# Side-chain changes in an antibody Fv against a TusA-related sulfurtransferase

The surface covered by this antibody Fv comprised a stretch of β-sheet, an adjoining loop and one face of a helix, with charged side chains scattered among hydrophobic ones. It belongs to a TusA-related sulfurtransferase from Bacillota.

Target sequence: MTKQEFLKKIDTDKLNIGEYIIILDKLSDAPLVLGCVYDQGVWNVYETRERGGHFIIKKIDNEDEAFDYFYKIVLSQHNRLNN

Starting Fv: VH: EVQLVQSGAEVKKPGSSVKVSCKASGYTLNDYNISWVRQAPGQGLEWMGVILTIYDVTNYAQKFQGRVTITADESTSTAYMELSSLRSEDTAVYYCARGDKKIVGLLDYWGQGTLVTVSS VL: NFMLTQPHSVSESPGKTVTISCTRSSGSIDSNFLQWYQQRPGSAPTTVIYEGKYRPSGVPDRFSGSIDSSSNSASLTISGLKTEDEADYYCQSYDSEEYYIVFGGGTKLTVL

In silico complex, binder last:
């Protein structure tokens, strides 16, 4: 899915990710972020922990694949909180 | 009380594989990452790889890429490390270690270690 | 990836102070990703310093950590040395570009 399709799907599905926030416009070091951002020629799917600082989960060349993958990451957090 | 309990010592022949288990108790396995670290006799600690258990995503040290497989089974609260094509230089104590939930990179709880001996 | 370099061994008398260095080969050292572990013979490592300077519960306040940006290094300082401090000590960091953990080579501390 494209970035815009992802945004529509997240808004529709009403996934519960607790205190995590989604950031799609930068590689953030803010606490409790799930992100997917184009940086230095690749899409970076990443997470930050409660004290801040990021780590890369996966680097993906293609936008559709990146956002399909990122949706699975968001869904994994949702499923953890909802059993 | 958080515990990581590993499988017992193993003696292996060159060219074979070993699979070490790491049973977690006192916490939910998928809430924390699991790293595997080895230590050859008289040598330092060597990181082998990690599983991001909630996502089922692995990353391996370049040295072990292609020979190591790290897995986790939430239903049994157990992580596994399998090392293939064993050589004598793979003789080491193998540790599983839990990645802290808040502090990136901190290994806060360690298993007791598993001695793997590779000899003819 | 980067390397963390430690002295192979250090020694000092009981009651004195010792400092163990940990120098990063490339990229800037960052206290947010810098840990120190103590390992006694036959045992798994245990954390003595995390995030460059903090002590876990139960670690004596004679253990302290610091960062020196100018030398791109971390230091573990142990004051009031006791014979029980005799162990191997490892610094450890993390590569933020990937989930990649790096250990220093380790330092054997002898208390004479």
């Amino acid at each position: 899915m494209t970035k815009q399709e992802f945004l529509k799907k997240i808004d529709t599905d009403k996934l519960n990710i607790g205190e995590y926030i989604i950031i799609l416009d930068k590689l953030s070091d803010a606490p409790l972020v799930l992100g997917c951002v184009y940086d230095q020629g690749v899409w970076n799917v990443y997470e930050t922990r409660e004290r801040g600082g990021h780590f890369i989960i996966k680097k993906i060349d293609n936008e559709d694949e990146a956002f399909d993958y990122f949706y699975k990451i968001v869904l994994s957090q949702h499923n953890r909180l909802n059993n | 009380e958080v515990q990581l309990v590993q499988s017992g010592a193993e003696v292996k022949k060159p060219g074979s594989s070993v699979k070490v288990s790491c049973k977690a108790s006192g916490y939910t396995l998928n809430d924390y990452n699991i790293s595997w670290v080895r230590q050859a006799p008289g040598q330092g600690l060597e990181w082998m790889g990690v599983i991001l258990t909630i996502y089922d995503v692995t990353n391996y040290a370049q040295k072990f890429q292609g020979r190591v497989t790290i897995t986790a089974d939430e239903s049994t609260s157990t992580a596994y490390m399998e090392l293939s094509s064993l050589r004598s230089e793979d003789t080491a104590v193998y540790y599983c270690a839990r990645g802290d939930k808040k502090i990136v990179g901190l290994l806060d709880y360690w298993g007791q270690g598993t001695l793997v001996t590779v000899s003819s | 990836n980067f390397m963390l370099t430690q002295p192979h061994s250090v020694s000092e008398s009981p009651g004195k102070t010792v400092t163990i260095s940990c120098t990063r080969s490339s990229g800037s050292i960052d206290s947010n990703f810098l840990q120190w572990y103590q390992q006694r013979p036959g045992s798994a490592p245990t954390t003595v310093i995390y995030e460059g300077k903090y002590r876990p519960s139960g670690v004596p306040d004679r253990f302290s950590g610091s960062i020196d940006s100018s030398s791109n290094s971390a230091s573990l300082t142990i004051s009031g040395l006791k014979t029980e401090d005799e162990a191997d000590y490892y610094c450890q960091s993390y590569d933020s570009e990937e989930y990649y953990i790096v250990f220093g080579g380790g330092t054997k501390l002898t208390v004479l």

All structures and shifts in binding described here were computed, not measured. Binder residues are marked VH or VL, and unmarked residues are the target's. Numbering runs sequentially along each chain, following no antibody scheme. Each step began from the template, meaning the best design so far.

## Step 1: VH Lys101 to Gln

VH Lys101, in CDR-H3, made a backbone hydrogen bond to Arg49 but lay near the like charge of Arg80. With glutamine there, predicted binding was comparable, and the template stayed. The glutamine only grazed Arg49, so any relief of repulsion may have been offset by the lost bond.

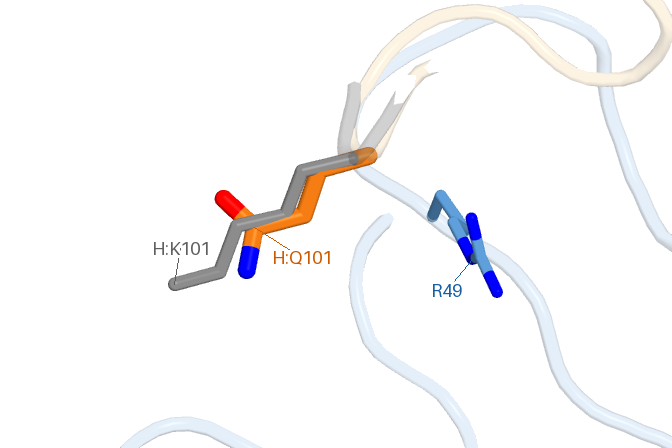
VH Lys101 to Gln beside Arg49, with the old side chain gray, the new one orange and the target blue. Dashes in these pictures mark polar contacts in a single prediction; the discussion ignores those that don't recur across predictions.

## Step 2: VH Val104 to His

VH Val104, also in CDR-H3, rested against Arg49 and Phe55. Once histidine was present, the modelled hold loosened, and valine was retained. Histidine reached the same two residues, but VH Lys101 lost its bond to Arg49. A larger, more polar side chain may have nudged the loop.

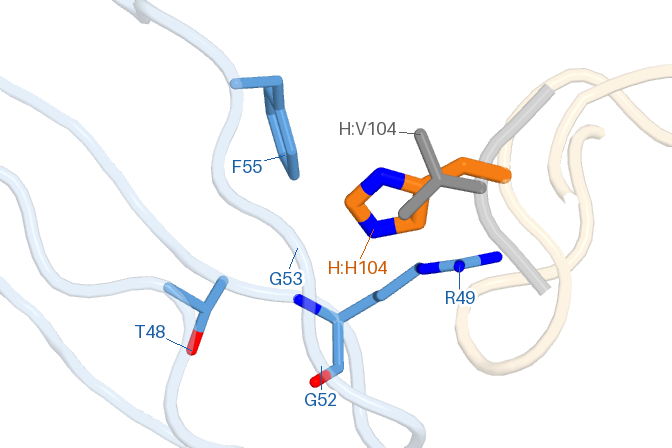
VH Val104 to His, with Arg49 and Phe55.

## Step 3: VH Tyr55 to Gln and VL Ser96 to Asp

VH Tyr55, in CDR-H2, hydrogen-bonded to Glu47 and Gln77 and lay against Ile57, Ile73 and Ser76. VL Ser96, in CDR-L3, skimmed His54, Phe55 and Ile56. Against the template, this variant ranked far lower for predicted binding and was dropped.

It could not be placed reliably on the target. Losing a ring that bridged strand and helix is a plausible cause, although the new aspartate may share the blame.

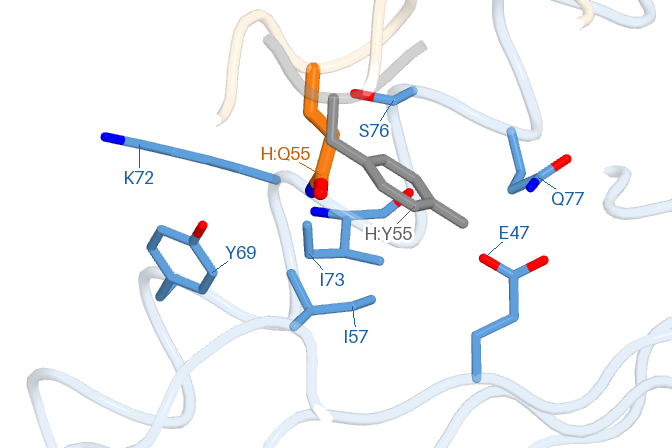
VH Tyr55 to Gln, laid onto the template's pose, among Glu47, Ile57, Ile73, Ser76 and Gln77.

## Step 4: VH Val57 to Ile and VL Glu97 to Pro

VH Val57 touched the target's Ile57, and VL Glu97 formed a salt bridge with Lys59. Incorporating isoleucine and proline reduced the computed affinity, so neither was kept.

The isoleucine additionally reached Tyr69, and the proline's backbone bonded to that of Ile56. However, the salt bridge disappeared, as did the bonds from VH Asp100 and VH Lys101 to Arg49. Those losses probably outweighed the gains.

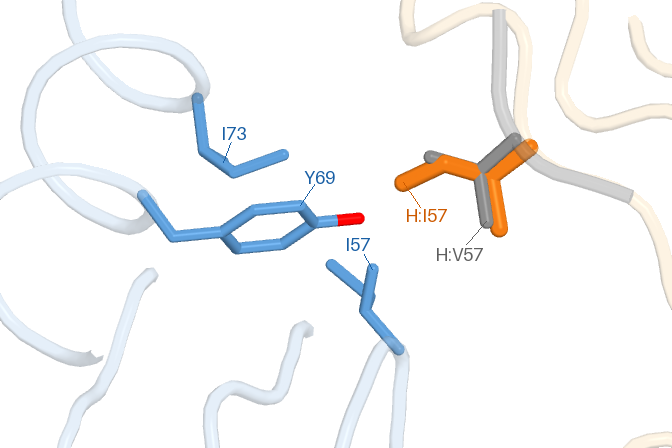
VH Val57 to Ile, facing the target's Ile57, Tyr69 and Ile73.

## Step 5: VH Tyr32 to His

VH Tyr32, in CDR-H1, had no lasting contact with the target. The histidine variant was predicted to be a better binder and became the template. Histidine made no stable contact either, and VL Glu51 stopped packing against Arg51, so the contacts do not explain the gain.

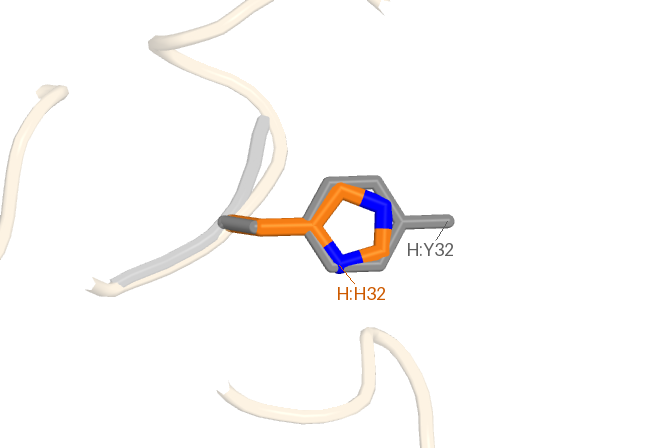
VH Tyr32 to His, with no target residue near enough to draw.

## Step 6: VH Lys102 to Tyr and VL Ser96 to Gln

VH Lys102 formed a salt bridge with Glu50 and a main-chain bond with Arg51, while VL Ser96 sat against His54 and hydrogen-bonded to it. The upshot of replacing both was that predicted binding deteriorated sharply, and the template stood.

No dependable bound arrangement emerged. Either larger side chain might have crowded a place where binder and target ran close together.

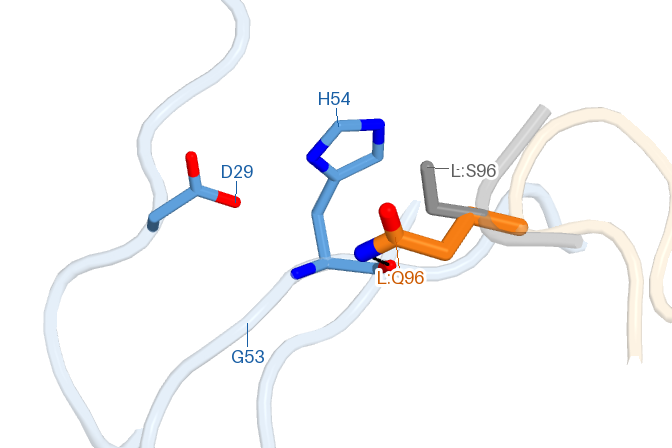
VL Ser96 to Gln, near Asp29, Gly53 and His54.

## Step 7: VH Val104 to Phe

VH Val104 still lay against Arg49 and Phe55. If it became phenylalanine, binding was expected to be poorer, so valine stayed. The ring kept both partners, but VH Leu52 came away from Ile57, suggesting that this template accommodated the bulk at a cost elsewhere.

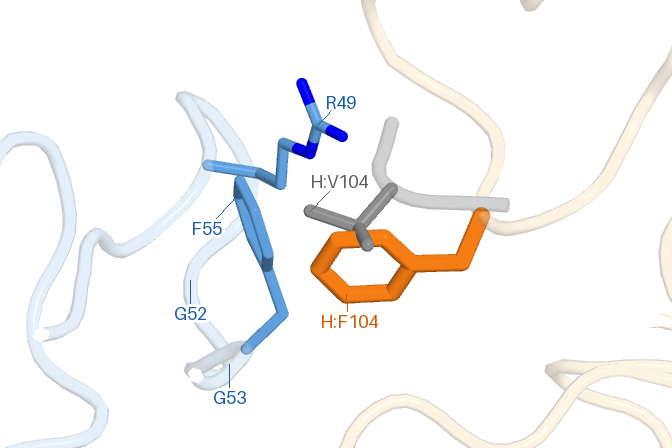
VH Val104 to Phe, with Arg49, Gly52, Gly53 and Phe55.

## Step 8: VH Val104 to Phe and VL Glu97 to Phe

VH Val104 contacted Arg49 and Phe55, whereas VL Glu97 now only brushed His54, Ile56 and Lys59. With both phenylalanines present, the modelled grip loosened greatly, and the pair was discarded.

VH Phe104 retained the valine's partners, and VL Phe97 met His54 and the backbone of Ile56, but VH Lys102 lost its salt bridge to Glu50. Since the drop exceeded that in step 7, the VL change probably added harm.

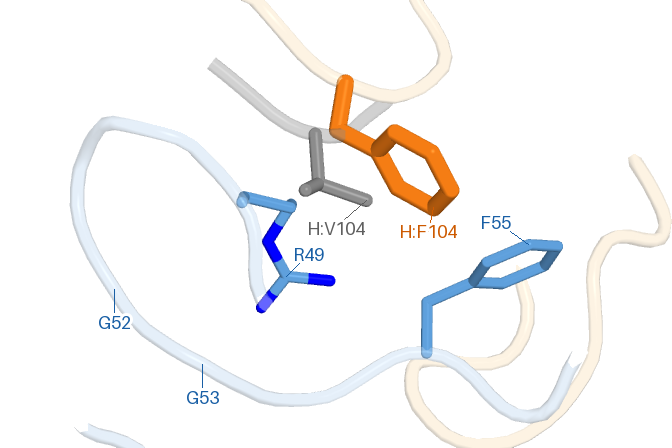
VH Val104 to Phe in the double variant, beside Arg49 and Phe55.

## Step 9: VL Phe33 to Tyr

VL Phe33, in CDR-L1, lay over Gly53. Benchmarked against the template, the tyrosine variant ranked higher for predicted binding and was carried forward. The ring stayed on Gly53 and gained no hydrogen bond. A hydroxyl may suit the polar surroundings, but the contacts offer no clear explanation.

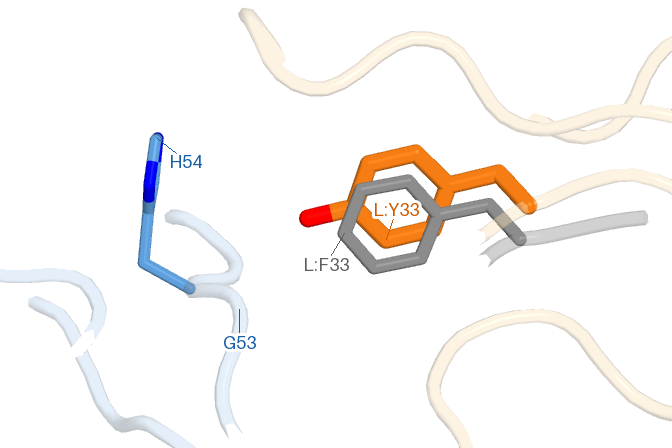
VL Phe33 to Tyr, next to Gly53 and His54.

## Step 10: VH Asp31 to Gln and VH Ile103 to Val

VH Asp31 formed a salt bridge with Arg80, and VH Ile103 leaned on Arg51. Introducing glutamine and valine lowered the expected affinity, and both were left behind.

The glutamine hydrogen-bonded to Arg80 and packed against it, and the valine still met Arg51, but VH Lys101 lost its bond to Arg49. Trading a charge pair for a neutral contact may have hurt, though neither change was tried alone.

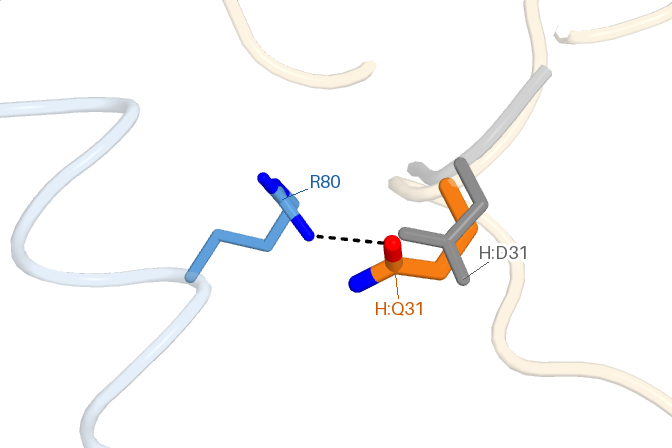
VH Asp31 to Gln, opposite Arg80.

## Step 11: VH Leu52 to Tyr and VH Asp100 to Trp

VH Leu52 nestled against Phe55 and Ile57, while VH Asp100 scarcely reached Arg49. The double change gave a far worse predicted binder and was rejected. Its position on the target was uncertain. Two large aromatics may have overfilled the space, and an acid near Arg49 was also gone.

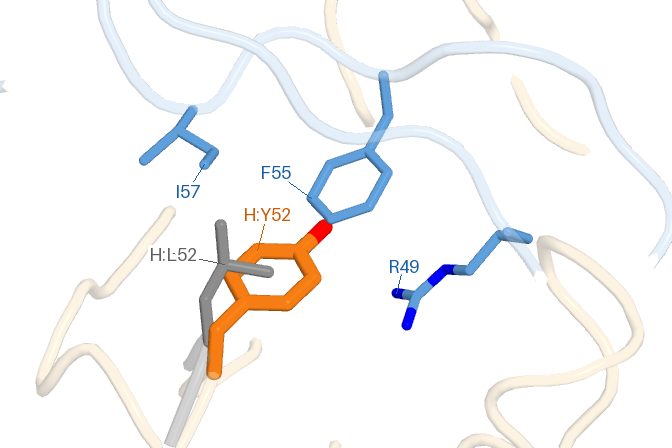
VH Leu52 to Tyr, with Arg49, Phe55 and Ile57.

## Step 12: VL Glu98 to Lys

VL Glu98 made only glancing contact with Ile56. The takeaway for this charge reversal was that computed binding deteriorated, so glutamate remained.

Lysine was just as peripheral. VL Glu97 regained its bridge to Lys59, but VL Tyr94 lost contact with Phe55. That loss, or extra positive charge in the neighbourhood of Lys59, could account for the result.

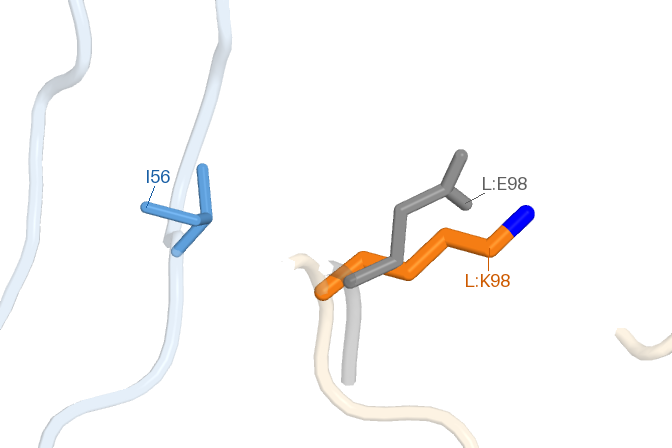
VL Glu98 to Lys, near Ile56.

## Step 13: VH Asn33 to Asp

VH Asn33, in CDR-H1, sat just within reach of Arg49 and Phe55. With aspartate in its place, binding was predicted to be better, and the template was updated.

The aspartate formed a salt bridge with Arg49. VH Lys102 meanwhile exchanged its salt bridge to Glu50 for a main-chain bond, and VH Lys101 lost its bond to Arg49. Because aspartate and asparagine are nearly the same shape, the added charge is the likeliest cause of the gain.

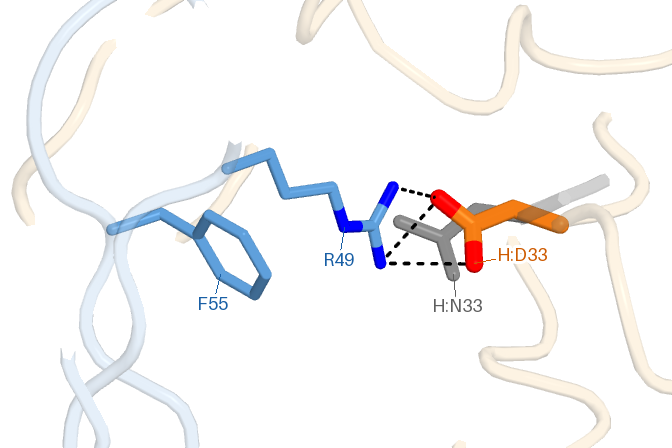
VH Asn33 to Asp, facing Arg49 and Phe55.

## Step 14: VH Val104 to Phe and VL Leu34 to Val

VH Val104 touched Arg49 and Phe55 and now shared a main-chain bond with Arg51. VL Leu34 had no persistent target contact. Provided both changes were present, the modelled hold tightened, and both entered the template.

VH Phe104 preserved those contacts, and VL Val34 stayed off the target. VL Tyr33 shifted from Gly53 to Arg51, and VL Ser96 bonded to the backbone of His54. The smaller VL residue may have made room for the ring that was disfavored in steps 7 and 8. However, VL Val34 was never tried alone, and the template had since acquired VL Tyr33 and VH Asp33.

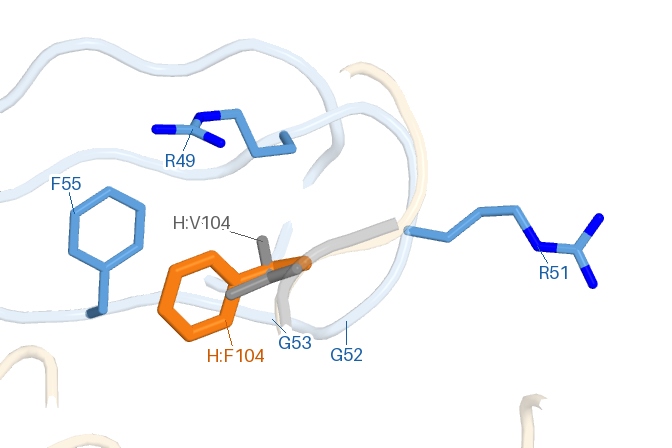
VH Val104 to Phe, with Arg49, Arg51 and Phe55.

## Step 15: VH Lys102 to Ala

VH Lys102 rested on Glu50 and made main-chain bonds with Glu50 and Arg51. Set against the template, the alanine variant ranked about equally for predicted binding and was not adopted. Alanine kept all these contacts, which suggests that the backbone was doing most of the work.

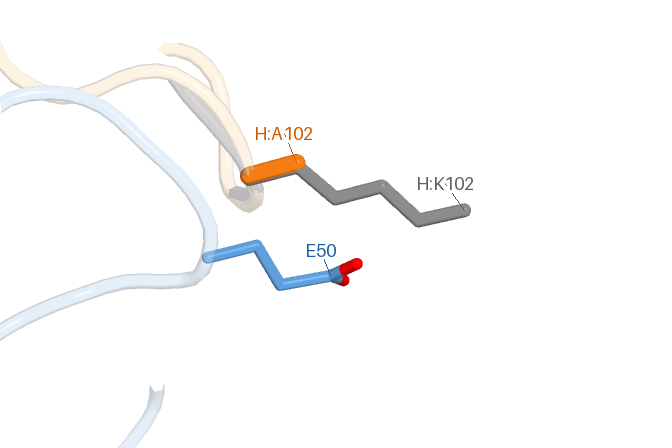
VH Lys102 to Ala, beside Glu50.

## Step 16: VH Val57 to Leu

VH Val57 by now only grazed the target's Ile57 and Tyr69. Incorporating leucine left the computed affinity essentially unaltered, and valine stayed. Leucine packed against Tyr69 while VH Leu52 lost contact with Ile57, perhaps an even trade.

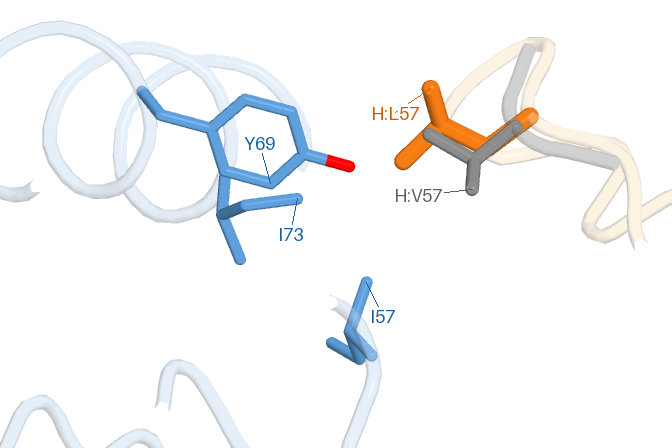
VH Val57 to Leu, near the target's Ile57, Tyr69 and Ile73.

## The resulting design and what the target wants

The best design was that of step 14, which ranked far above the start for predicted binding and had a confidently modelled interface. It carried VH Tyr32 to His, VH Asn33 to Asp, VH Val104 to Phe, VL Phe33 to Tyr and VL Leu34 to Val.

Final Fv: VH: EVQLVQSGAEVKKPGSSVKVSCKASGYTLNDHDISWVRQAPGQGLEWMGVILTIYDVTNYAQKFQGRVTITADESTSTAYMELSSLRSEDTAVYYCARGDKKIFGLLDYWGQGTLVTVSS VL: NFMLTQPHSVSESPGKTVTISCTRSSGSIDSNYVQWYQQRPGSAPTTVIYEGKYRPSGVPDRFSGSIDSSSNSASLTISGLKTEDEADYYCQSYDSEEYYIVFGGGTKLTVL

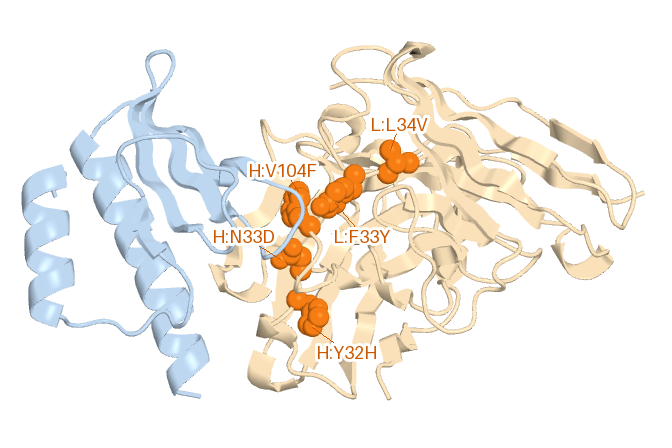
The final complex, with the target pale blue, the binder pale orange and side chains that differ from the start as orange spheres.

The predictions favored a hydrophobic center flanked by acids. VH Leu52, VH Phe104 and VL Tyr99 covered Phe55, VH Ile54 lay along the helix, and VH Tyr55 spanned strand and helix with hydrogen bonds to both. Around them, VH Asp33 paired with Arg49, VH Asp31 with Arg80, VL Glu51 with Arg51 and VL Glu97 with Lys59. Of these pairs, only the first was isolated by a single change.

They also favored histidine at VH 32 and tyrosine at VL 33, for unclear reasons, and tolerated glutamine at VH 101, alanine at VH 102 and leucine at VH 57. Phenylalanine at VH 104 was favored only in the later template, alongside valine at VL 34.

They argued against lysine at VL 98 and, on the evidence of paired changes, against removing VH Tyr55, VH Asp31 or VL Glu97. With the same caveat, they disfavored large aromatics at VH 52, VH 100 or VH 102, and aspartate or glutamine in place of the small serine at VL 96.